# Shaping a minibinder against Cmr5

The starting design is a 66-residue minibinder with a long run of aspartates near its middle, and modelling cannot place it on the target with any confidence. That target is Cmr5, a protein of bacterial type III-B CRISPR systems.

Target sequence: MSRSLDQEASAFAWGRVQQQNGGNPGDEYVSIAKAAPSMIMSNGLMQTLAFYQAKGKPIRADITTWLGHRMGKELPAGNGKGADQNVAMGKGEDFRIVMSFLQNASSEQYMRATEEALTVLKWIRHFAAALKKGG

Starting binder: NNMSPIEQLQYLSSKYKKEFEQFMLENIDKYLDDYDDDDDDDDDDYKEMLKKMLKDFKKYLKKVLQ

The two are predicted to dock like this:
Amino acid sequence: MSRSLDQEASAFAWGRVQQQNGGNPGDEYVSIAKAAPSMIMSNGLMQTLAFYQAKGKPIRADITTWLGHRMGKELPAGNGKGADQNVAMGKGEDFRIVMSFLQNASSEQYMRATEEALTVLKWIRHFAAALKKGG
Amino acid sequence: NNMSPIEQLQYLSSKYKKEFEQFMLENIDKYLDDYDDDDDDDDDDYKEMLKKMLKDFKKYLKKVLQ
Repeated sequence: MSRSLDQEASAFAWGRVQQQNGGNPGDEYVSIAKAAPSMIMSNGLMQTLAFYQAKGKPIRADITTWLGHRMGKELPAGNGKGADQNVAMGKGEDFRIVMSFLQNASSEQYMRATEEALTVLKWIRHFAAALKKGG
Repeated sequence: NNMSPIEQLQYLSSKYKKEFEQFMLENIDKYLDDYDDDDDDDDDDYKEMLKKMLKDFKKYLKKVLQ
């Protein structure tokens, strides 16, 4: 039994948006969520993640945690060696693990990761905009 | 309570988190078909979707919590 990508993405996105300011996401989070799909399409997934990481934007963790859920089997299986296998997803390590995966991803894997990111961002944007009280 | 419908949904989904996650997985597709259109600018469209979700989630909870 498989569920649609939207079914899983919407449930995940709801949880992430609830973590923003007690479920009342601020204007900046909403604005970034609205802009992120275009940034991915214009600059690519890796560049977008690096940008949000450098600026300390919470949306980066939303994306990389989601990719860990969706593609995590490929992350552990893609390296059987070294310190990267000993690094647990969670508390900030998700960015490094996902970036390493993307750096070595096949074109198919990279395209799939991009589609997964765009799908979860659709739901993050919709829920964040609907839940923001200021607008 | 005097919470708005959206605040009620946030409250119930937090209190019944597992139930809400399952509800979303089973039901989100029908909200996509009804409300997720190309006029994607308007917070009011998504707020109306959330109000419908609240109504449906209350019914879901009555079924699963009995």

The complexes described here are models, and every binding outcome is a prediction drawn from them. Each variant is made from, and compared with, the best design so far, called the incumbent. Substituted residues always belong to the binder, and the residues they contact belong to the target.

## The second and third helices

Q: What happens when Met24, in the binder's second helix, changes to Leu and Tyr46, in the third, changes to Asp?

A: The variant scores above the start and becomes the incumbent. There is now a credible pose, in which Leu24 rests against the target's Ala11 and Trp14, while Asp46 hydrogen-bonds to His126 and lies against Ala130. A nonpolar group by the tryptophan and an acceptor by the histidine both make chemical sense, though either could be responsible.

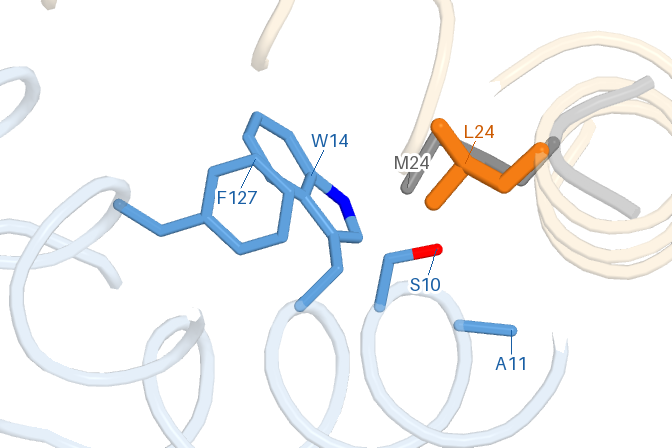
Met24 to Leu beside the target's Ala11, Trp14 and Phe127, with the old side chain gray, the new one orange and target residues blue. Each close-up shows one of several predicted models, with close polar atoms joined by dashes; the text counts only contacts that most of the models share.

Q: How do Leu25 to Val, Asp43 to Leu and Leu50 to Phe fare?

A: They are predicted to be deleterious, and the placement becomes uncertain. In the incumbent, Leu25 lies along the target's Arg3, Glu8 and Ala11, Asp43 forms a salt bridge with Lys34, and Leu50 nestles among Trp14, Phe127, Ala130 and Leu131. Shortened packing, a lost charge and an oversized ring are all possible causes.

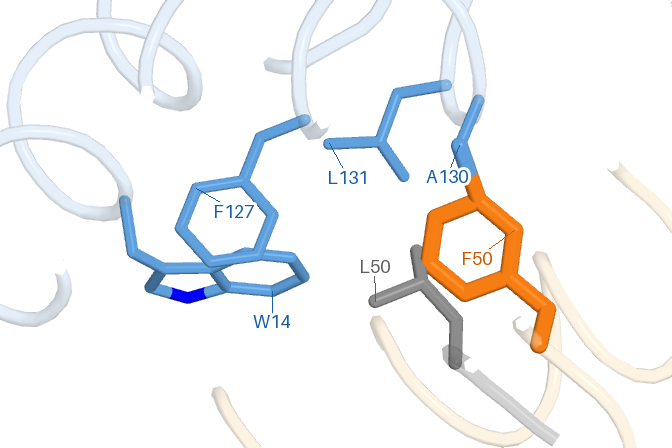
Leu50 to Phe among the target's Trp14, Phe127, Ala130 and Leu131.

Q: What of Ser14 to Lys in the first helix, with Asp29 to Leu in the second?

A: This variant is expected to be a stronger binder, and both substitutions carry forward. Ser14 had no lasting contact, and Lys14 only grazes the target's Gln18 and Gly22. Leu29 gives up the aspartate's hydrogen bond to Gln7 but still leans on that residue. These contacts do not readily explain the gain.

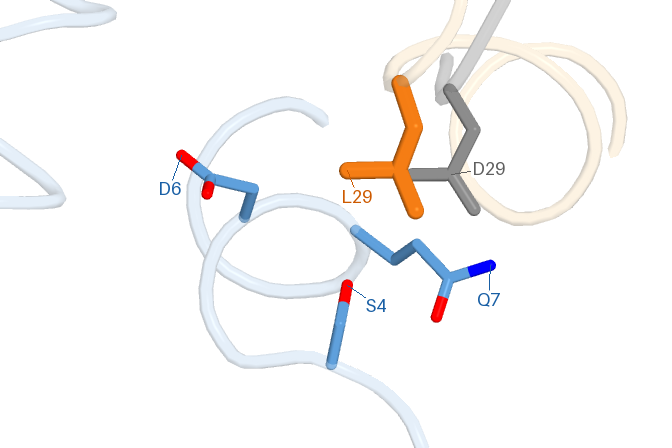
Asp29 to Leu near the target's Ser4, Asp6 and Gln7.

Q: Suppose Phe20, in the second helix, becomes Met and Asp46 becomes Ser?

A: The result scores far below the incumbent, with no reliable pose. Phe20 had set its ring against the target's Trp14, and Asp46 had hydrogen-bonded to His126 beside Ala129 and Ala130. Methionine lacks the flat aromatic face, and serine is shorter and uncharged, so both contacts may suffer.

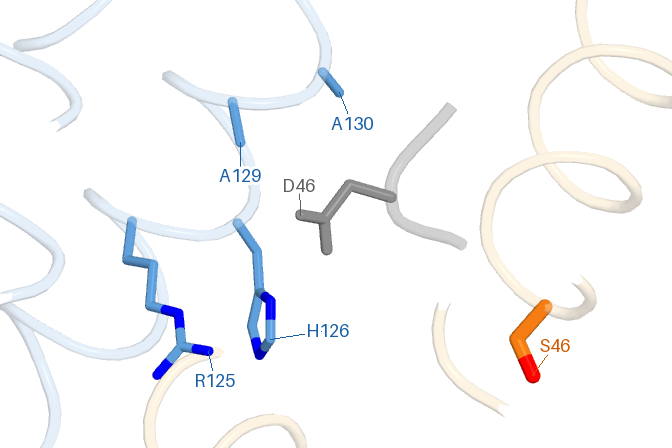
Asp46 to Ser near the target's Arg125, His126, Ala129 and Ala130, with the variant laid onto the earlier design's pose.

Q: And Phe20 to Met alongside Asp41 to Ala and Leu54 to Ala?

A: Again the prediction is strongly deleterious, and the binder finds no settled position. Besides the ring on Trp14, this removes a salt bridge from the loop's Asp41 to the target's Arg125. Leu54 had no regular target contact, though it may support the binder's fold.

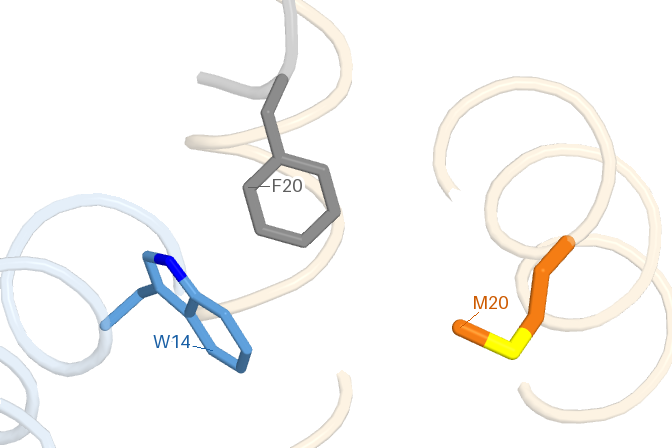
Phe20 to Met beside the target's Trp14, with the variant laid onto the earlier design's pose.

## The loop and the flanking helices

Q: What follows from Asp36 to Gly and Asp37 to Ile in the loop, plus Asp45 to Thr in the third helix?

A: The variant scores far above the incumbent and replaces it. None of these aspartates had a persistent target contact, nor do Gly36 and Thr45. Ile37, however, settles against the target's Lys122, Trp123 and His126, with a backbone hydrogen bond to His126. The binder's Asp38 gains a salt bridge to Lys122, while its Tyr35 leaves His126. Covering the target's rings with a nonpolar side chain is a plausible cause, though glycine's flexibility and reduced charge crowding may contribute.

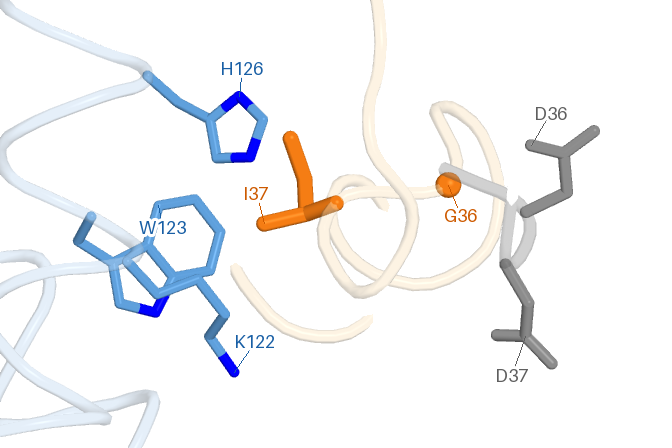
Asp37 to Ile and Asp36 to Gly by the target's Lys122, Trp123 and His126, with the old binder laid onto the new pose.

Q: How does the design respond to Ile37 to Ser with Lys47 to Trp?

A: A much weaker binder is expected, and its pose is in doubt. Serine offers little of the surface that Ile37 laid on Trp123 and its neighbors. Lys47, in the third helix, had hydrogen-bonded to the target's backbone at Ala130 and Lys132, a job poorly suited to a rigid indole.

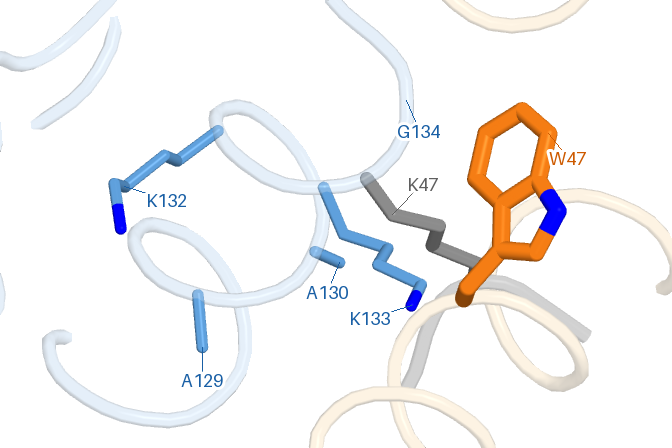
Lys47 to Trp near the target's Ala129, Ala130, Lys132 and Lys133.

Q: What about Leu9 to Arg, Leu25 to His and Leu32 to Trp?

A: Together they score well below the incumbent and yield no dependable placement. Leu9, in the first helix, had touched the target's Trp14. In the second helix, Leu25 had met Gln7, and Leu32 had met Asp6 and Trp123. Added charge, polarity or bulk could each disturb this packing.

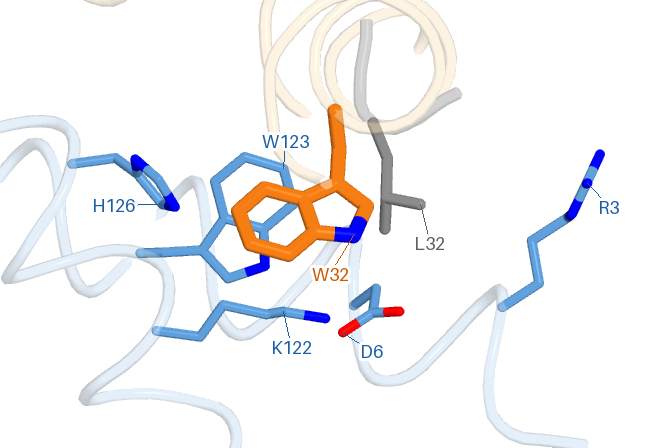
Leu32 to Trp near the target's Arg3, Asp6, Lys122 and Trp123.

Q: Where do Asp40 to Glu in the loop and Leu50 to Phe leave the design?

A: It falls far below the incumbent. Glu40 merely brushes the target's His126, where Asp40 had no consistent contact. Phe50 keeps Phe127 and Ala130 but loses Trp14 and Leu131, which the binder's Ile6 now touches. In the loop, Ile37 loses its hydrogen bond to His126, and both it and Asp38 part from Lys122. The larger ring may be unsettling the wider interface.

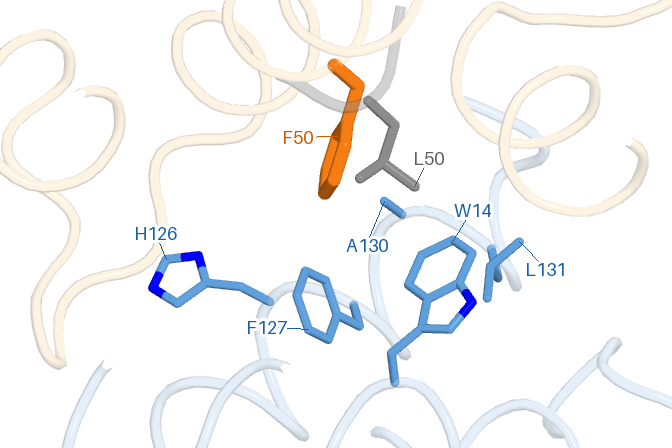
Leu50 to Phe amid the target's Trp14, His126, Phe127, Ala130 and Leu131.

Q: What is the effect of Leu29 to Asp, Leu32 to Ile and Ile37 to Asp?

A: The set is predicted to be highly deleterious. Asp29 only skims the target's Ser4 and Gln7, where leucine had rested on Arg3 and Gln7. Ile32 retains Asp6 and Trp123. Asp37 forms a salt bridge with Lys122, but Asp38 loses its own, and the packing on Trp123 and His126 from position 37 disappears. Nonpolar contact seems to be surrendered for no net gain in charge pairing.

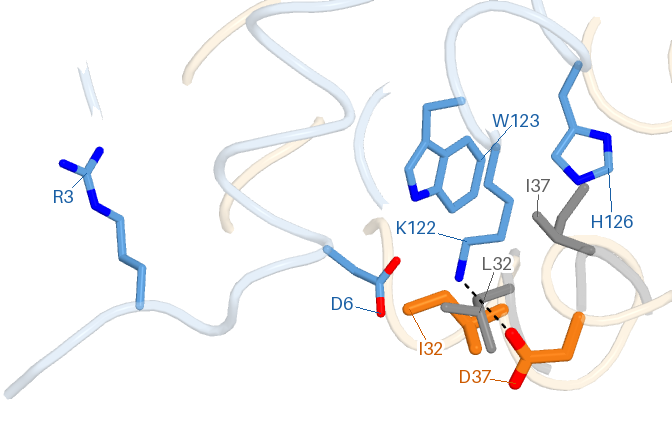
Ile37 to Asp and Leu32 to Ile near the target's Asp6, Lys122, Trp123 and His126.

Q: How about Leu32 to Lys with Asp41 to Ala?

A: The pair is predicted to be beneficial and gives the next incumbent. Lys32 preserves the leucine's packing on the target's Asp6 and Trp123 and adds a salt bridge to Asp6. Its long stem and charged tip appear to suit this mixed patch, despite the like charge of Lys122 nearby. Position 41 is marginal by now: Asp41 only grazed His126, and Ala41 grazes Arg125 and His126.

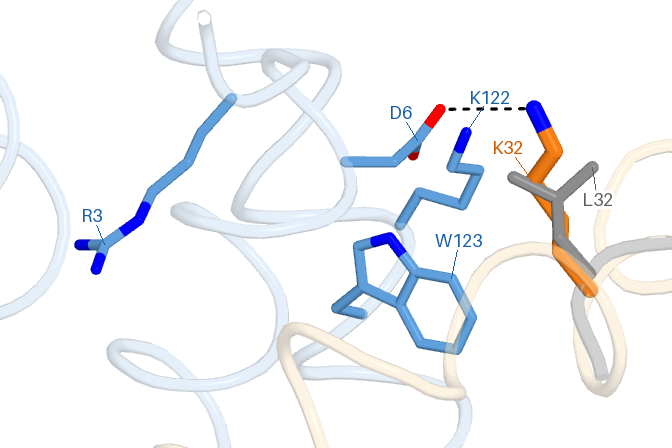
Leu32 to Lys among the target's Arg3, Asp6, Lys122 and Trp123.

## Around the target's aromatic residues

Q: What comes of Phe20 to Met together with Lys32 to Ala?

A: The variant is expected to bind much more weakly, and its pose shifts. Met20 still reaches the target's Trp14, and Ala32 still touches Trp123, but the contact with Asp6 is gone. The binder's first helix also loses a salt bridge from Glu7 to Lys133 and hydrogen bonds from Gln10 to Gln18 and Ser13 to Trp14.

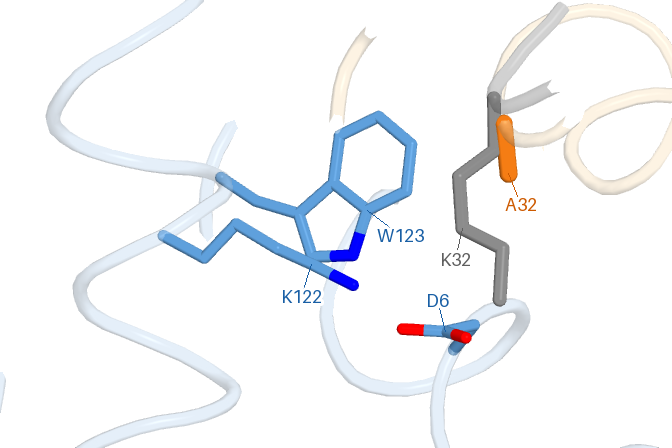
Lys32 to Ala beside the target's Asp6, Lys122 and Trp123.

Q: How do Leu9 to Tyr, Phe20 to Val and Met53 to Ala compare?

A: They score far below the incumbent, leaving the pose unresolved. Leu9 and Phe20 both lay against the target's Trp14, so enlarging one and shrinking the other may spoil the fit around it. Met53, in the third helix, made only glancing contact with Phe127.

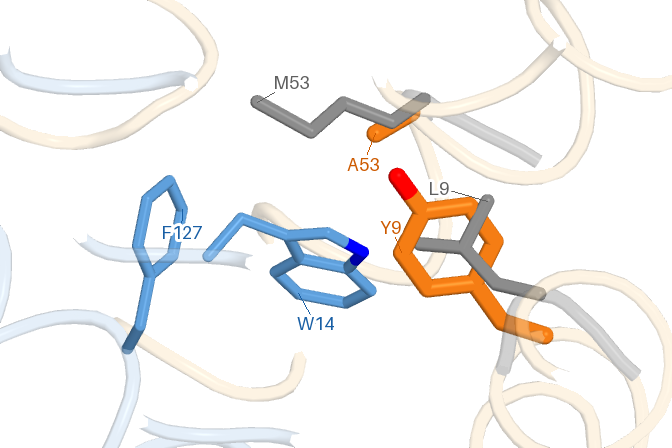
Leu9 to Tyr and Met53 to Ala near the target's Trp14 and Phe127.

Q: What if Ile28, in the second helix, becomes Arg and Lys47 becomes Ile?

A: A markedly weaker binder is predicted. Arg28 keeps the target's Gln7 and Trp123 and hydrogen-bonds to the backbone of Asp6, but loses Ser10. Ile47 lies against Ala130 and Lys133, yet its side chain cannot make the lysine's hydrogen bonds. Some packing appears elsewhere, but the binder's Glu7, Gln10 and Leu25 lose polar links, which it apparently does not offset.

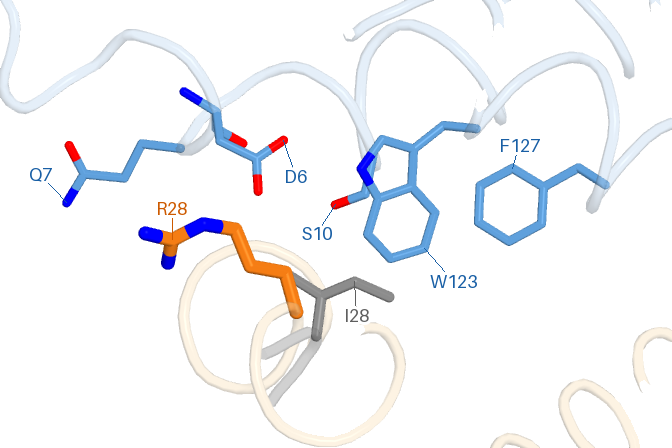
Ile28 to Arg among the target's Asp6, Gln7, Ser10, Trp123 and Phe127.

Q: And Lys32 to Tyr with Leu50 to Phe?

A: This combination is predicted to be strongly deleterious, with no trustworthy pose. Tyrosine cannot form the salt bridge to the target's Asp6. Phe50 has now accompanied a loss with several different partners, suggesting that the site by Trp14 and Phe127 prefers leucine, although the substitution is never tested alone.

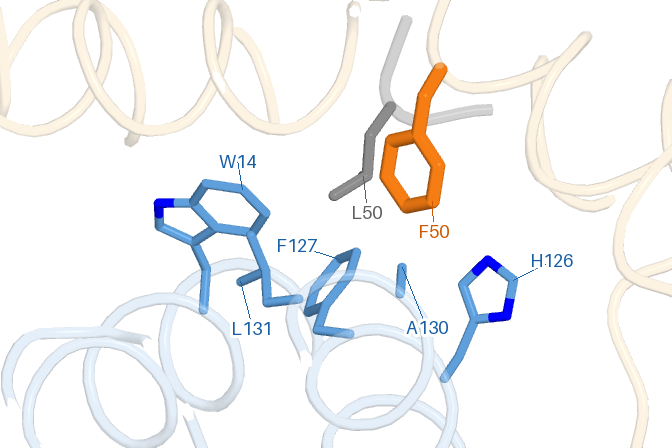
Leu50 to Phe by the target's Trp14, His126, Phe127, Ala130 and Leu131.

Q: What do Phe20 to Leu, Gln22 to Asp and Met49 to Lys produce?

A: The variant scores far below the incumbent and cannot be placed with assurance. Gln22 had no stable target contact. Leu20 removes the ring that met the target's Trp14, and Lys49 brings a charge to where the third helix's methionine covered Phe127. Either could weaken the nonpolar center of the interface.

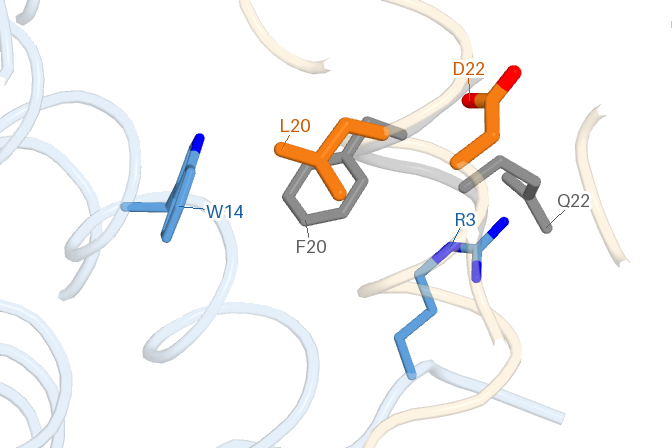
Phe20 to Leu and Gln22 to Asp, shown with the target's Arg3 and Trp14.

## The loop and second helix near the target's N-terminus

Q: What is the outcome of Leu29 to Asp with Ile37 to Tyr?

A: Binding is expected to be much weaker. Asp29 again makes only faint contact with the target's Ser4 and Gln7. Tyr37 covers Lys122, Trp123 and His126 as isoleucine did, but the backbone hydrogen bond to His126 is missing. The binder's Lys32 no longer sits close to Lys122, a relief of repulsion that evidently does not compensate.

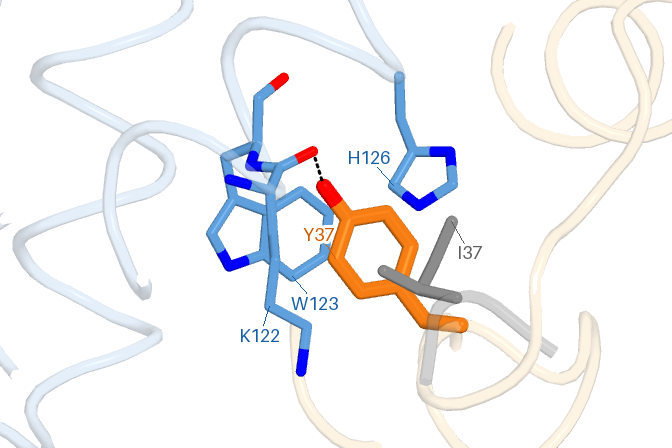
Ile37 to Tyr against the target's Lys122, Trp123 and His126.

Q: How do Glu7 to Val and Leu25 to Ile fare?

A: They are predicted to be about neutral, and the incumbent stays. Val7 loses the glutamate's salt bridge to the target's Lys133 and finds no replacement. Ile25 reproduces the leucine's packing on Arg3 and Gln7 and its backbone hydrogen bond to Gln7, while the binder's Leu24 gains contact with Trp14. The salt bridge may be dispensable, or its loss may be balanced by that packing.

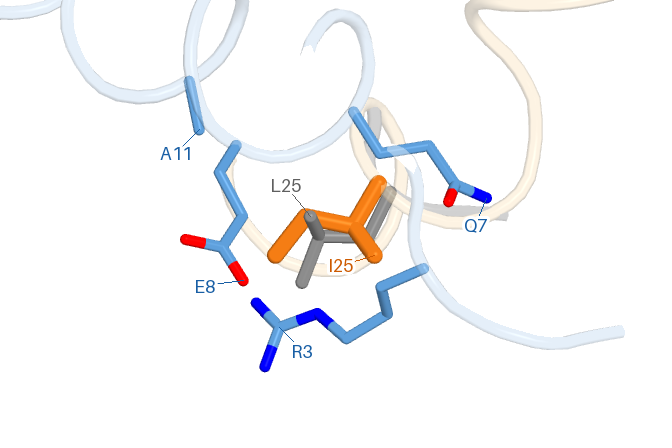
Leu25 to Ile near the target's Arg3, Gln7, Glu8 and Ala11.

## What Cmr5 asks of a binder

The best design overall is the incumbent formed by Leu32 to Lys and Asp41 to Ala. It also carries Lys14, Leu24, Leu29, Gly36, Ile37, Thr45 and Asp46. It scores far above the start, and its interface is modelled with confidence.

Final binder: NNMSPIEQLQYLSKKYKKEFEQFLLENILKYKDDYGIDDDADDDTDKEMLKKMLKDFKKYLKKVLQ

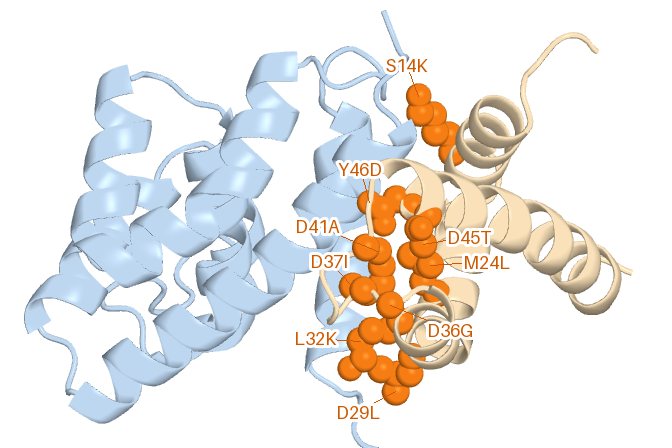
The whole final complex, with the target pale blue, the binder pale orange and side chains that differ from the start as orange spheres.

The predictions favor well-fitted nonpolar side chains on the target's aromatic residues. The binder's Leu9, Phe20 and Leu50 gather around Trp14, with Leu50 and Met49 covering Phe127. Ile28 and the loop's Ile37 meet Trp123, and Ile37 also hydrogen-bonds through its backbone to His126. Leu24 rests on Ala11, while Leu29 and either leucine or isoleucine at position 25 lie along Gln7.

Around this center, the models favor matched polar groups: the binder's Lys32 for the target's Asp6, Asp46 for His126, and Lys47 for the backbone of Ala130 and Lys132. The binder's Asp38, Asp40 and Asp43 pair with Lys122, Arg125 and Lys34, and its Gln10 and Ser13 hydrogen-bond to Gln18 and Trp14.

Because substitutions always come in groups, individual blame remains an inference. Even so, the predictions argue against replacing Phe20 with Met, Val or Leu, enlarging Leu50 to Phe, returning position 29 to Asp, exchanging Ile37 for Ser, Asp or Tyr, and giving up the lysine at position 32 or 47.